The target is a Planctomycetota protein annotated as polyketide cyclase / dehydrase and lipid transport.

Target sequence: MPGPLQTYCLVRRQRLALPIGNVFSFFSDPHNLDLLTPPYMHFRIESQSPDHMAIGTRLLYTIRWRGLPMRWLTEIVEWEPGRRFVDQQIRGPYRRWHHTHTFEPDGDGTIMEDIVEYALPLGPIGRLAHALMVRRDVHQIFDYRAQRIAEWAGGAPLAN

Starting minibinder: MTVEELREEAVRVALRLARKSPEAYAEIREYWHQAYHDAKDPEERVRLLRRFIRKARRELRRLR

Computed backbone of the complex, before any changes:
């Protein structure tokens, strides 16, 4: 059998036709995230504690995955204003979810990168669920995100 | 127009407004959140989406 935890990685890069300050401000405000999330997920922020973004800030979301309501508690574990931030799951539908956001200036624009490292619960059952549906679901979320970012800021996804 | 088509239009106009003036979007985004989260049925969602779209288009005209 594979090791105790199978992890997966999704990497997306995109050039945005906006200055880095505007881009960082948009992505670092969690109340903007529902514009970038597929509507079928019914993404809703239930709480943020404390009420400012910093290392240790916790965000509680509700989502619907294939109609099933779920609660998702995340925490900011890195916060470098104008450069990067990292959130990770404390409690939720994944065994692990670690999402790195990086922002780099590129002339009058910005290159944004998402690195999502995730794992599913339930060992071999989770691996089968990933192969059959979860990988597609995660990729669809980030495809939608990339489309909305292009509508907001211009630009196109970059090759990884 | 379907709820999905209205939602798509609402998201597009919200993104345009947020690009033009993050402050102007922040002033009215509660109307989008109400339509997205708080509608009780599809008919109410259509009304709330239309309300948000009208407000966002008004802001975009003001900022022209």
């Amino acid at each position: 059998m594979p090791g105790p935890l199978q992890t997966y990685c999704l990497v997306r890069r995109q050039r945005l036709a906006l200055p880095i300050g505007n881009v960082f401000s948009f992505f670092s405000d969690p109340h903007n995230l529902d514009l970038l999330t597929p509507p079928y997920m019914h993404f809703r922020i239930e709480s943020q504690s404390p009420d400012h973004m910093a290392i240790g800030t916790r965000l509680l979301y509700t989502i619907r995955w294939r109609g099933l309501p779920m609660r998702w508690l995340t925490e900011i574990v890195e916060w470098e204003p104008g450069r990067r931030f990292v959130d990770q799951q404390i409690r939720g539908p994944y065994r692990r979810w670690h999402h790195t956001h990086t922002f780099e200036p590129d002339g009058d624009g910005t290159i944004m990168e998402d690195i999502v490292e995730y794992a599913l619960p339930l060992g071999p059952i989770g691996r089968l669920a990933h192969a059959l549906m979860v990988r597609r679901d995660v990729h669809q979320i980030f495809d939608y995100r990339a489309q909305r970012i292009a509508e907001w800021a211009g630009g196109a996804p970059l090759a990884n | 127009m379907t709820v999905e088509e209205l939602r798509e239009e609402a998201v597009r106009v919200a993104l345009r407004l947020a690009r033009k003036s993050p402050e102007a979007y922040a002033e009215i985004r509660e109307y989008w959140h109400q339509a997205y989260h708080d509608a009780k049925d599809p008919e109410e969602r259509v009304r709330l989406l239309r309300r948000f779209i009208r407000k966002a288009r008004r802001e975009l005209r003001r900022l022209r």

All structures and binding effects here, however plausible, are computed rather than measured.

## Step 1: V11M, R12M, A14D

A quick pass on V11M, R12M and A14D: they seem to hurt predicted binding badly. In the binder's first helix, Val11 and Arg12 lie by target Arg148, and Ala14 rests on target Leu35. The variant has no reliable pose. A charged aspartate beside that leucine may be costly, though the methionines could contribute. The starting sequence remains the working design.

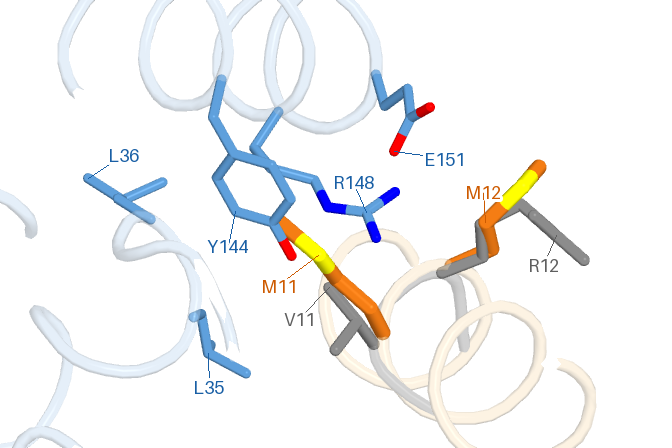
V11M and R12M laid onto the earlier pose near target Leu35 and Arg148, with old side chains gray, new ones orange and target residues blue. Here and below, any dashes link polar atoms that lie close in one sampled model; the discussion ignores those that don't recur across predictions.

## Step 2: A14E, R29D

For A14E with R29D, predicted binding heads sharply downward. Arg29, on the binder's second helix, normally forms a salt bridge with target Asp29, packs against His31 and hydrogen-bonds to Asn32. Reversing its charge plausibly creates repulsion, while position 14 again brings an acid to target Leu35. No dependable pose emerges, and both are discarded.

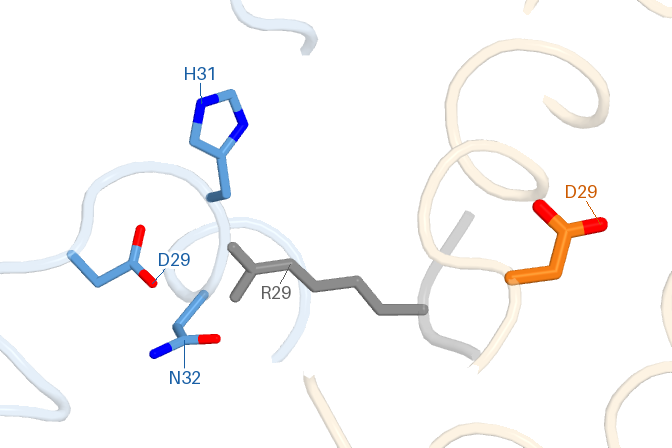
R29D overlaid on the earlier pose beside target Asp29, His31 and Asn32.

## Step 3: E4D, A14V

With E4D and A14V, predicted binding holds about level. Binder Val14 packs on target Leu35 as alanine does, suggesting room for a small nonpolar group. Asp4 only grazes target Pro39. Binder Arg7 and Glu8 gain hydrogen bonds while His33 and Tyr36 lose contacts, perhaps an even trade. The working design stays.

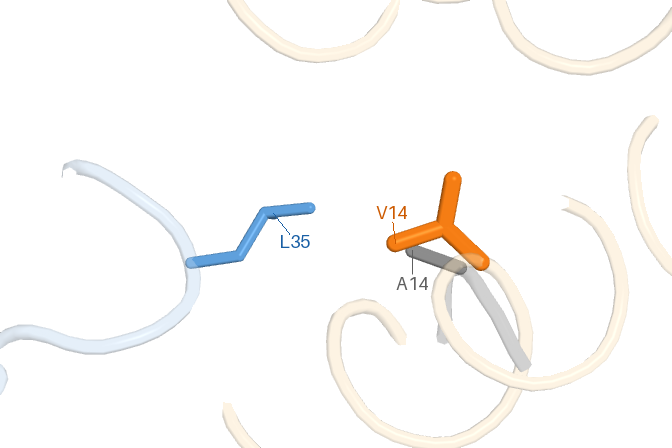
A14V beside target Leu35.

## Step 4: H33W, Y36F

H33W and Y36F seem to hurt predicted binding. Binder Trp33 keeps histidine's hydrogen bond to target Asp34 and adds packing on His31. Phe36, lacking tyrosine's hydroxyl, loses the bond to the target's Phe43 backbone and retains only its Pro39 contact. That may explain the decline, although binder Ala14 and Arg29 also lose contacts. Neither change is kept.

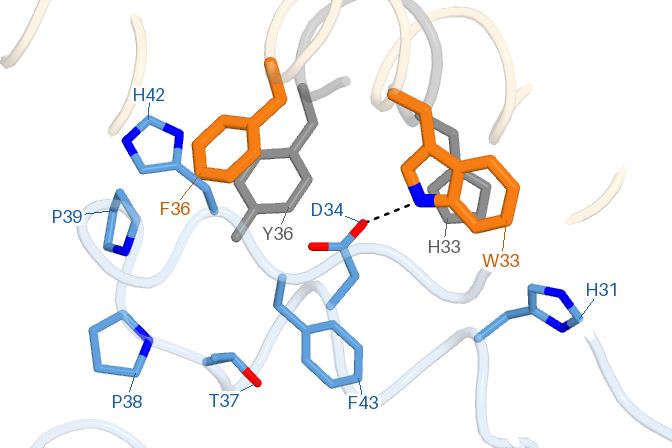
Y36F and H33W near target His31, Asp34, Pro39 and Phe43.

## Step 5: L15F, H37Y

For L15F and H37Y, the predicted direction is steeply down. Binder Leu15 nestles among target Leu35, Arg148 and Trp152; phenylalanine also reaches Phe26 and Leu36. Binder Tyr37 adds target Phe43 to histidine's Arg44 contact. Although binder Val11 loses its hold on target Arg148, the contacts do not readily explain so large a drop. Both are set aside.

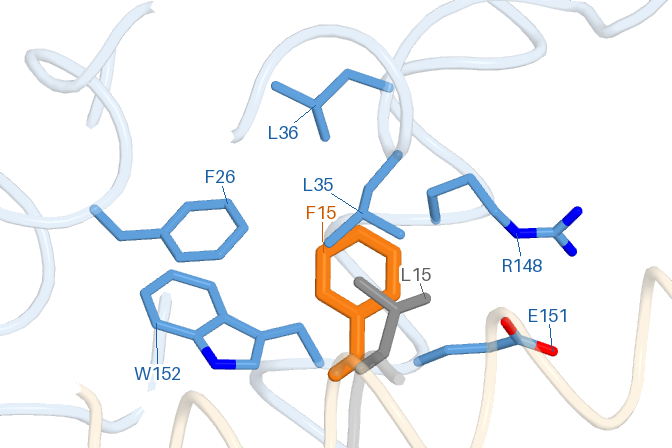
L15F among target Phe26, Leu35, Leu36, Arg148 and Trp152.

## Step 6: L15A, R29K

Under L15A and R29K, predicted binding worsens greatly, and the binder cannot be placed reliably. Alanine probably leaves a gap against target Leu35 and Trp152. Lysine keeps the charge facing target Asp29 but lacks arginine's flat, hydrogen-bonding tip. Either could matter, and neither is adopted.

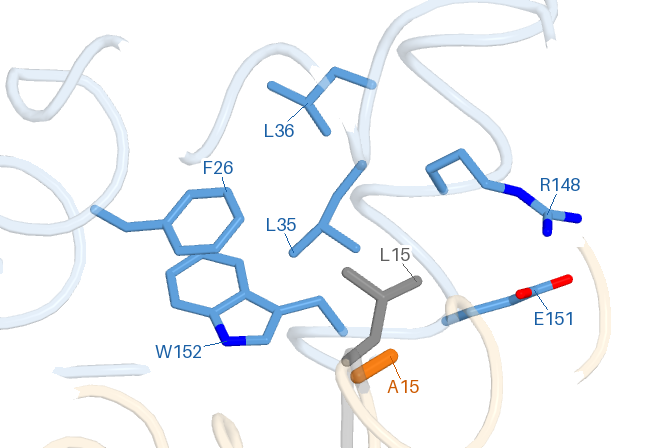
L15A with target Leu35, Arg148 and Trp152.

## Step 7: V11L, R19N

V11L and R19N appear to weaken predicted binding. Binder Arg19 lies against target Leu18, Trp152 and Ala153, hydrogen-bonding to the backbone of the latter two. The shorter asparagine keeps only the Trp152 bond, so reach probably matters. Binder Leu11 gains contact with target Leu35 as Ala14 loses it, and Trp32 loses its bond to target Asp34. The pair is dropped.

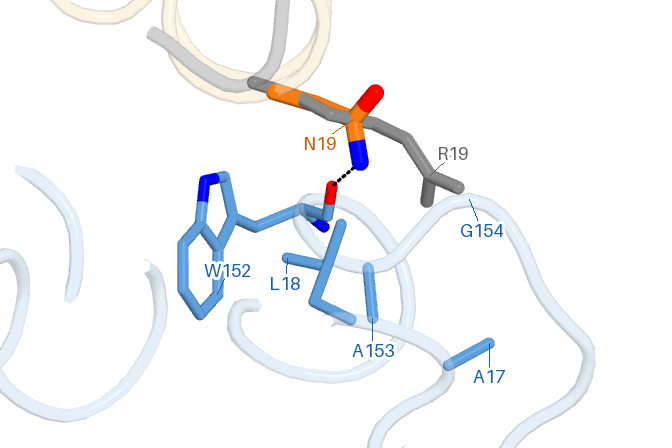
R19N near target Leu18, Trp152 and Ala153.

## Step 8: E8S, Y25I, D38T

E8S, Y25I and D38T send predicted binding far downward. Binder Glu8 and Asp38 form salt bridges with target Arg148 and Arg44 respectively; their neutral replacements make no lasting contact. Ile25 gives up tyrosine's packing on target Leu35 and merely brushes Asn32. These losses cannot be weighed separately, and the working design stands.

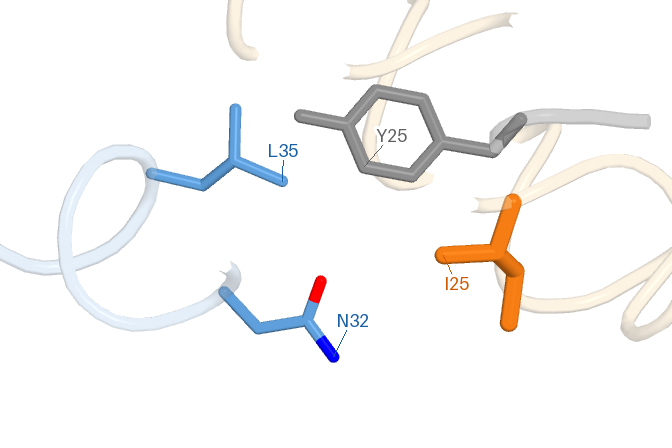
Y25I beside target Asn32 and Leu35.

## Step 9: R7A, R29N

Next come R7A and R29N, and predicted binding worsens markedly. Alanine is probably too short to replace binder Arg7 against target Pro39, and neutral asparagine cannot form a salt bridge with target Asp29. With no trustworthy pose, these remain inferences. Both arginines stay.

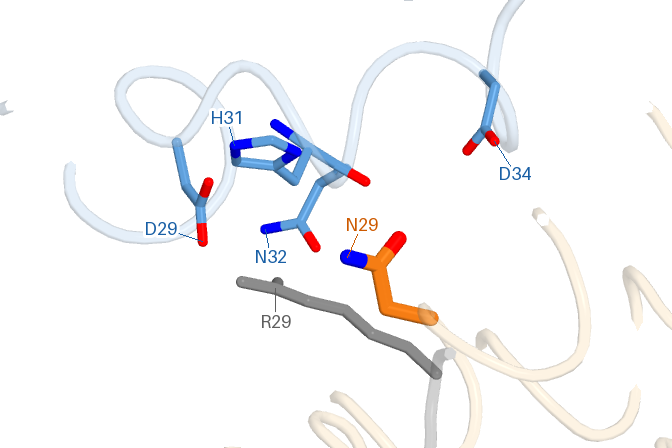
R29N superimposed on the earlier pose near target Asp29, His31 and Asn32.

## Step 10: E8V, A14G, L15F

E8V, A14G and L15F seem very damaging to predicted binding, and no convincing pose forms. Valine removes the charge that pairs with target Arg148. Glycine removes the methyl group touching target Leu35 and tends to destabilize helices, while phenylalanine may crowd the same patch. None is retained.

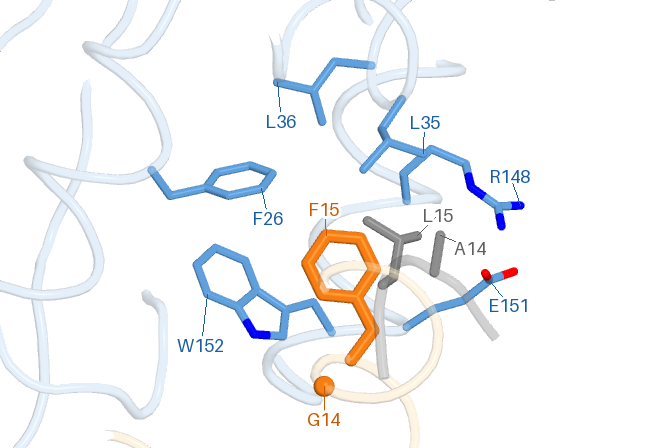
L15F and A14G near target Leu35, Arg148 and Trp152.

## Step 11: E8N, R19V

For E8N with R19V, the predicted direction is downward. Binder Asn8 loses the salt bridge to target Arg148. Val19 packs on target Leu18, Phe26 and Trp152 but lacks arginine's bonds to the Trp152 and Ala153 backbone. Extra nonpolar contact, including some from binder Leu15 and Ala18, apparently does not compensate. The working design is unchanged.

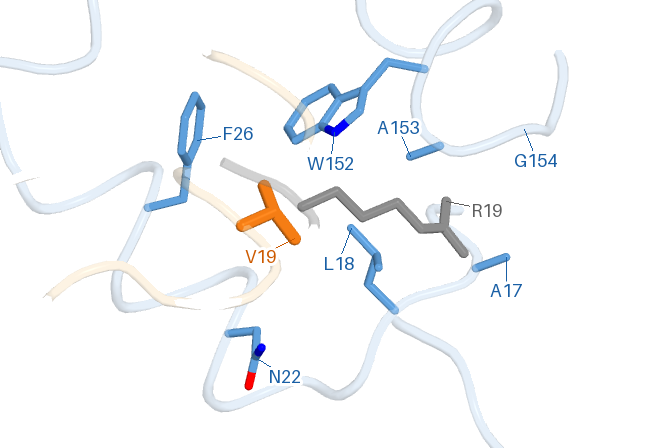
R19V among target Leu18, Phe26, Trp152 and Ala153.

## Step 12: E8D, A26K, H33Q

With E8D, A26K and H33Q, predicted binding improves. Binder Asp8 preserves the salt bridge to target Arg148 with a shorter side chain. Lys26 brings a positive charge just within reach of target Asp29, which may help. Gln33 trades histidine's hydrogen bond to target Asp34 for glancing contact with His31 and Asp34, and binder Arg29 loses its bond to target Asn32. The source of the gain is unclear, but all three enter the working design.

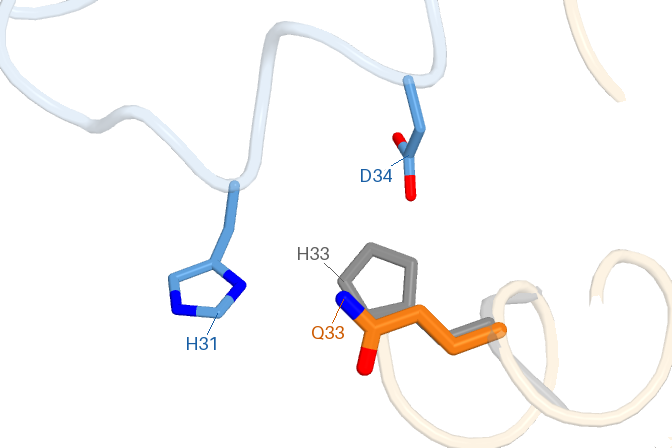
H33Q beside target His31 and Asp34.

## Step 13: R12K, W32F

R12K and W32F seem to help predicted binding. Binder Arg12 sits close to the like-charged target Arg148; lysine instead packs against Glu151, possibly easing repulsion. Binder Phe32 keeps tryptophan's packing on target Leu35 but cannot hydrogen-bond to Asp34. Binder His37 now makes such a bond, and Val11 reaches target Leu35. Both changes are carried forward.

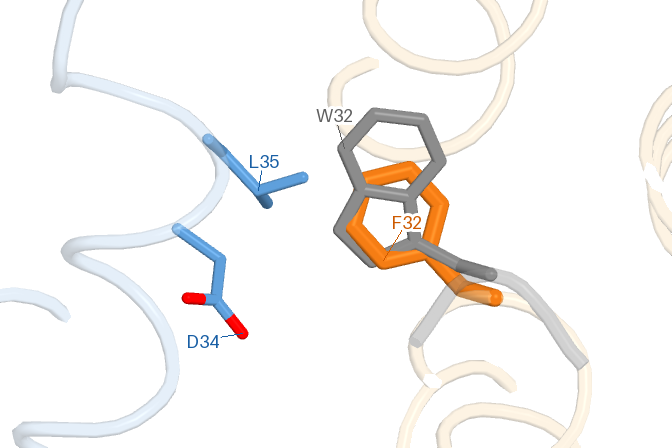
W32F next to target Asp34 and Leu35.

## Step 14: V11I, K26Y

For V11I and K26Y, predicted binding moves upward. Binder Ile11 touches target Leu35 and Arg148 as valine does, and its extra carbon may fill the space more snugly. Tyr26 has no steady contact, giving up the salt bridge that Lys26 makes with target Asp29 in the working design. That bridge thus looks dispensable, though the contacts leave the gain unexplained. Both are kept.

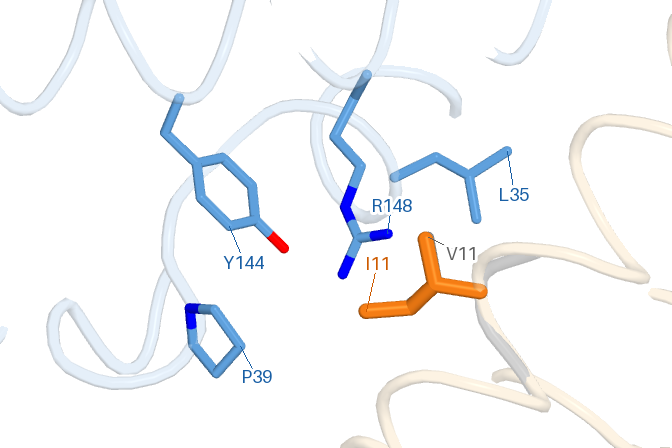
V11I near target Leu35 and Arg148.

## Step 15: R7Y, Y36T

Under R7Y and Y36T, predicted binding worsens substantially. Binder Tyr7 still packs on target Pro39, but without arginine's charge. Tyr36 by now only skims target Asp34, Thr37 and Pro39, and threonine loses even that. Binder His37 also leaves target Asp34, bonding to the Phe43 backbone instead, so the harm may be partly indirect. The pair is rejected.

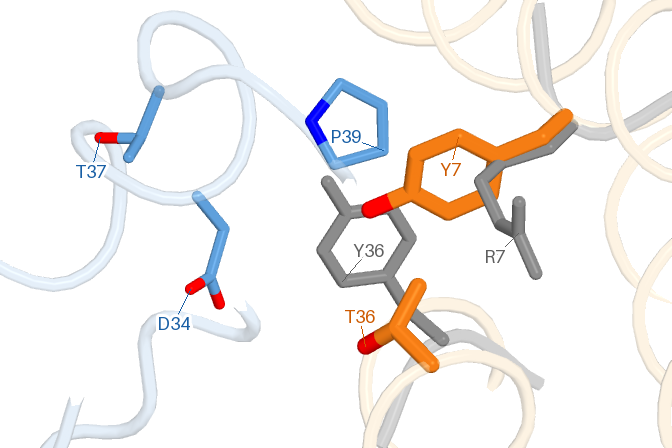
R7Y and Y36T near target Asp34, Thr37 and Pro39.

## Step 16: I11R, R29V

I11R and R29V seem to hurt predicted binding severely, leaving no reliable pose. Arginine at binder position 11 would crowd target Leu35 and bring like charge to Arg148, while valine at 29 forfeits the salt bridge to target Asp29. Neither is taken up.

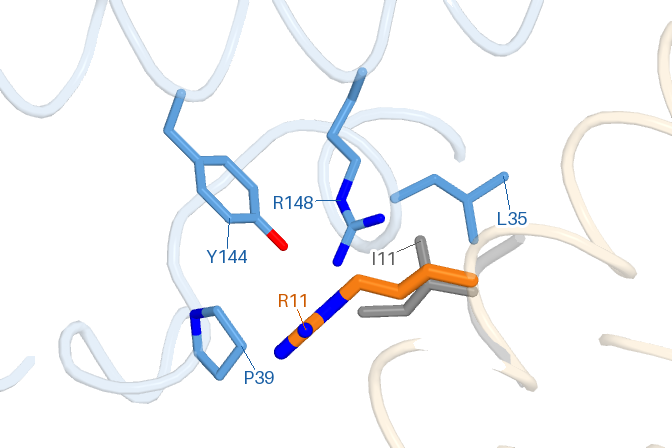
I11R laid onto the earlier pose near target Leu35 and Arg148.

## The final design

The best design is the one from step 14, carrying E8D, V11I, R12K, A26Y, W32F and H33Q. It is predicted to bind far better than the start, with a confidently modelled interface.

Final sequence: MTVEELRDEAIKVALRLARKSPEAYYEIREYFQQAYHDAKDPEERVRLLRRFIRKARRELRRLR

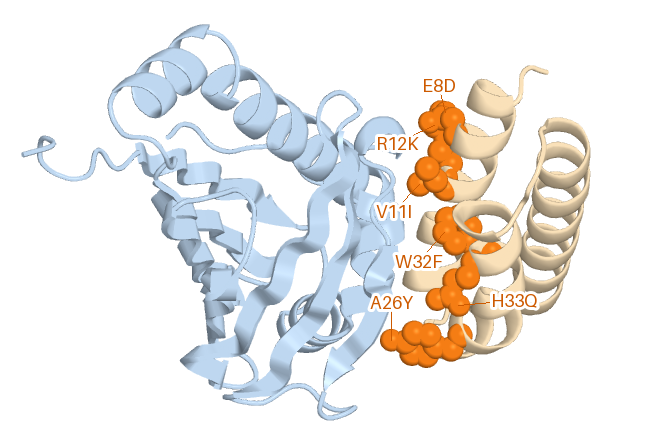
The whole final complex, with the target pale blue, the binder pale orange and side chains that differ from the start as orange spheres.

## What the target wants

The predictions favor a nonpolar core around target Leu35: isoleucine at binder position 11, alanine or valine at 14, leucine at 15, tyrosine at 25 and phenylalanine at 32. Leu15 also covers target Trp152.

Around that core, they favor matched charges: an acid at binder position 8 for target Arg148, Asp38 for target Arg44, and Arg29 for target Asp29. Binder Arg19 suits the backbone of target Trp152 and Ala153, while Lys12 meets Glu151, Gln33 bonds to His31, and His37 links Asp34 and Arg44. Binder Arg7 and Tyr36, near target Pro39, appear worth keeping.

The predictions disfavor acids or glycine at binder position 14, alanine or phenylalanine at 15, neutral residues at 8, shorter residues at 19, and every tested replacement of Arg29, even lysine. Because changes always come in combination, each preference is an inference, and more contact alone does not ensure better predicted binding.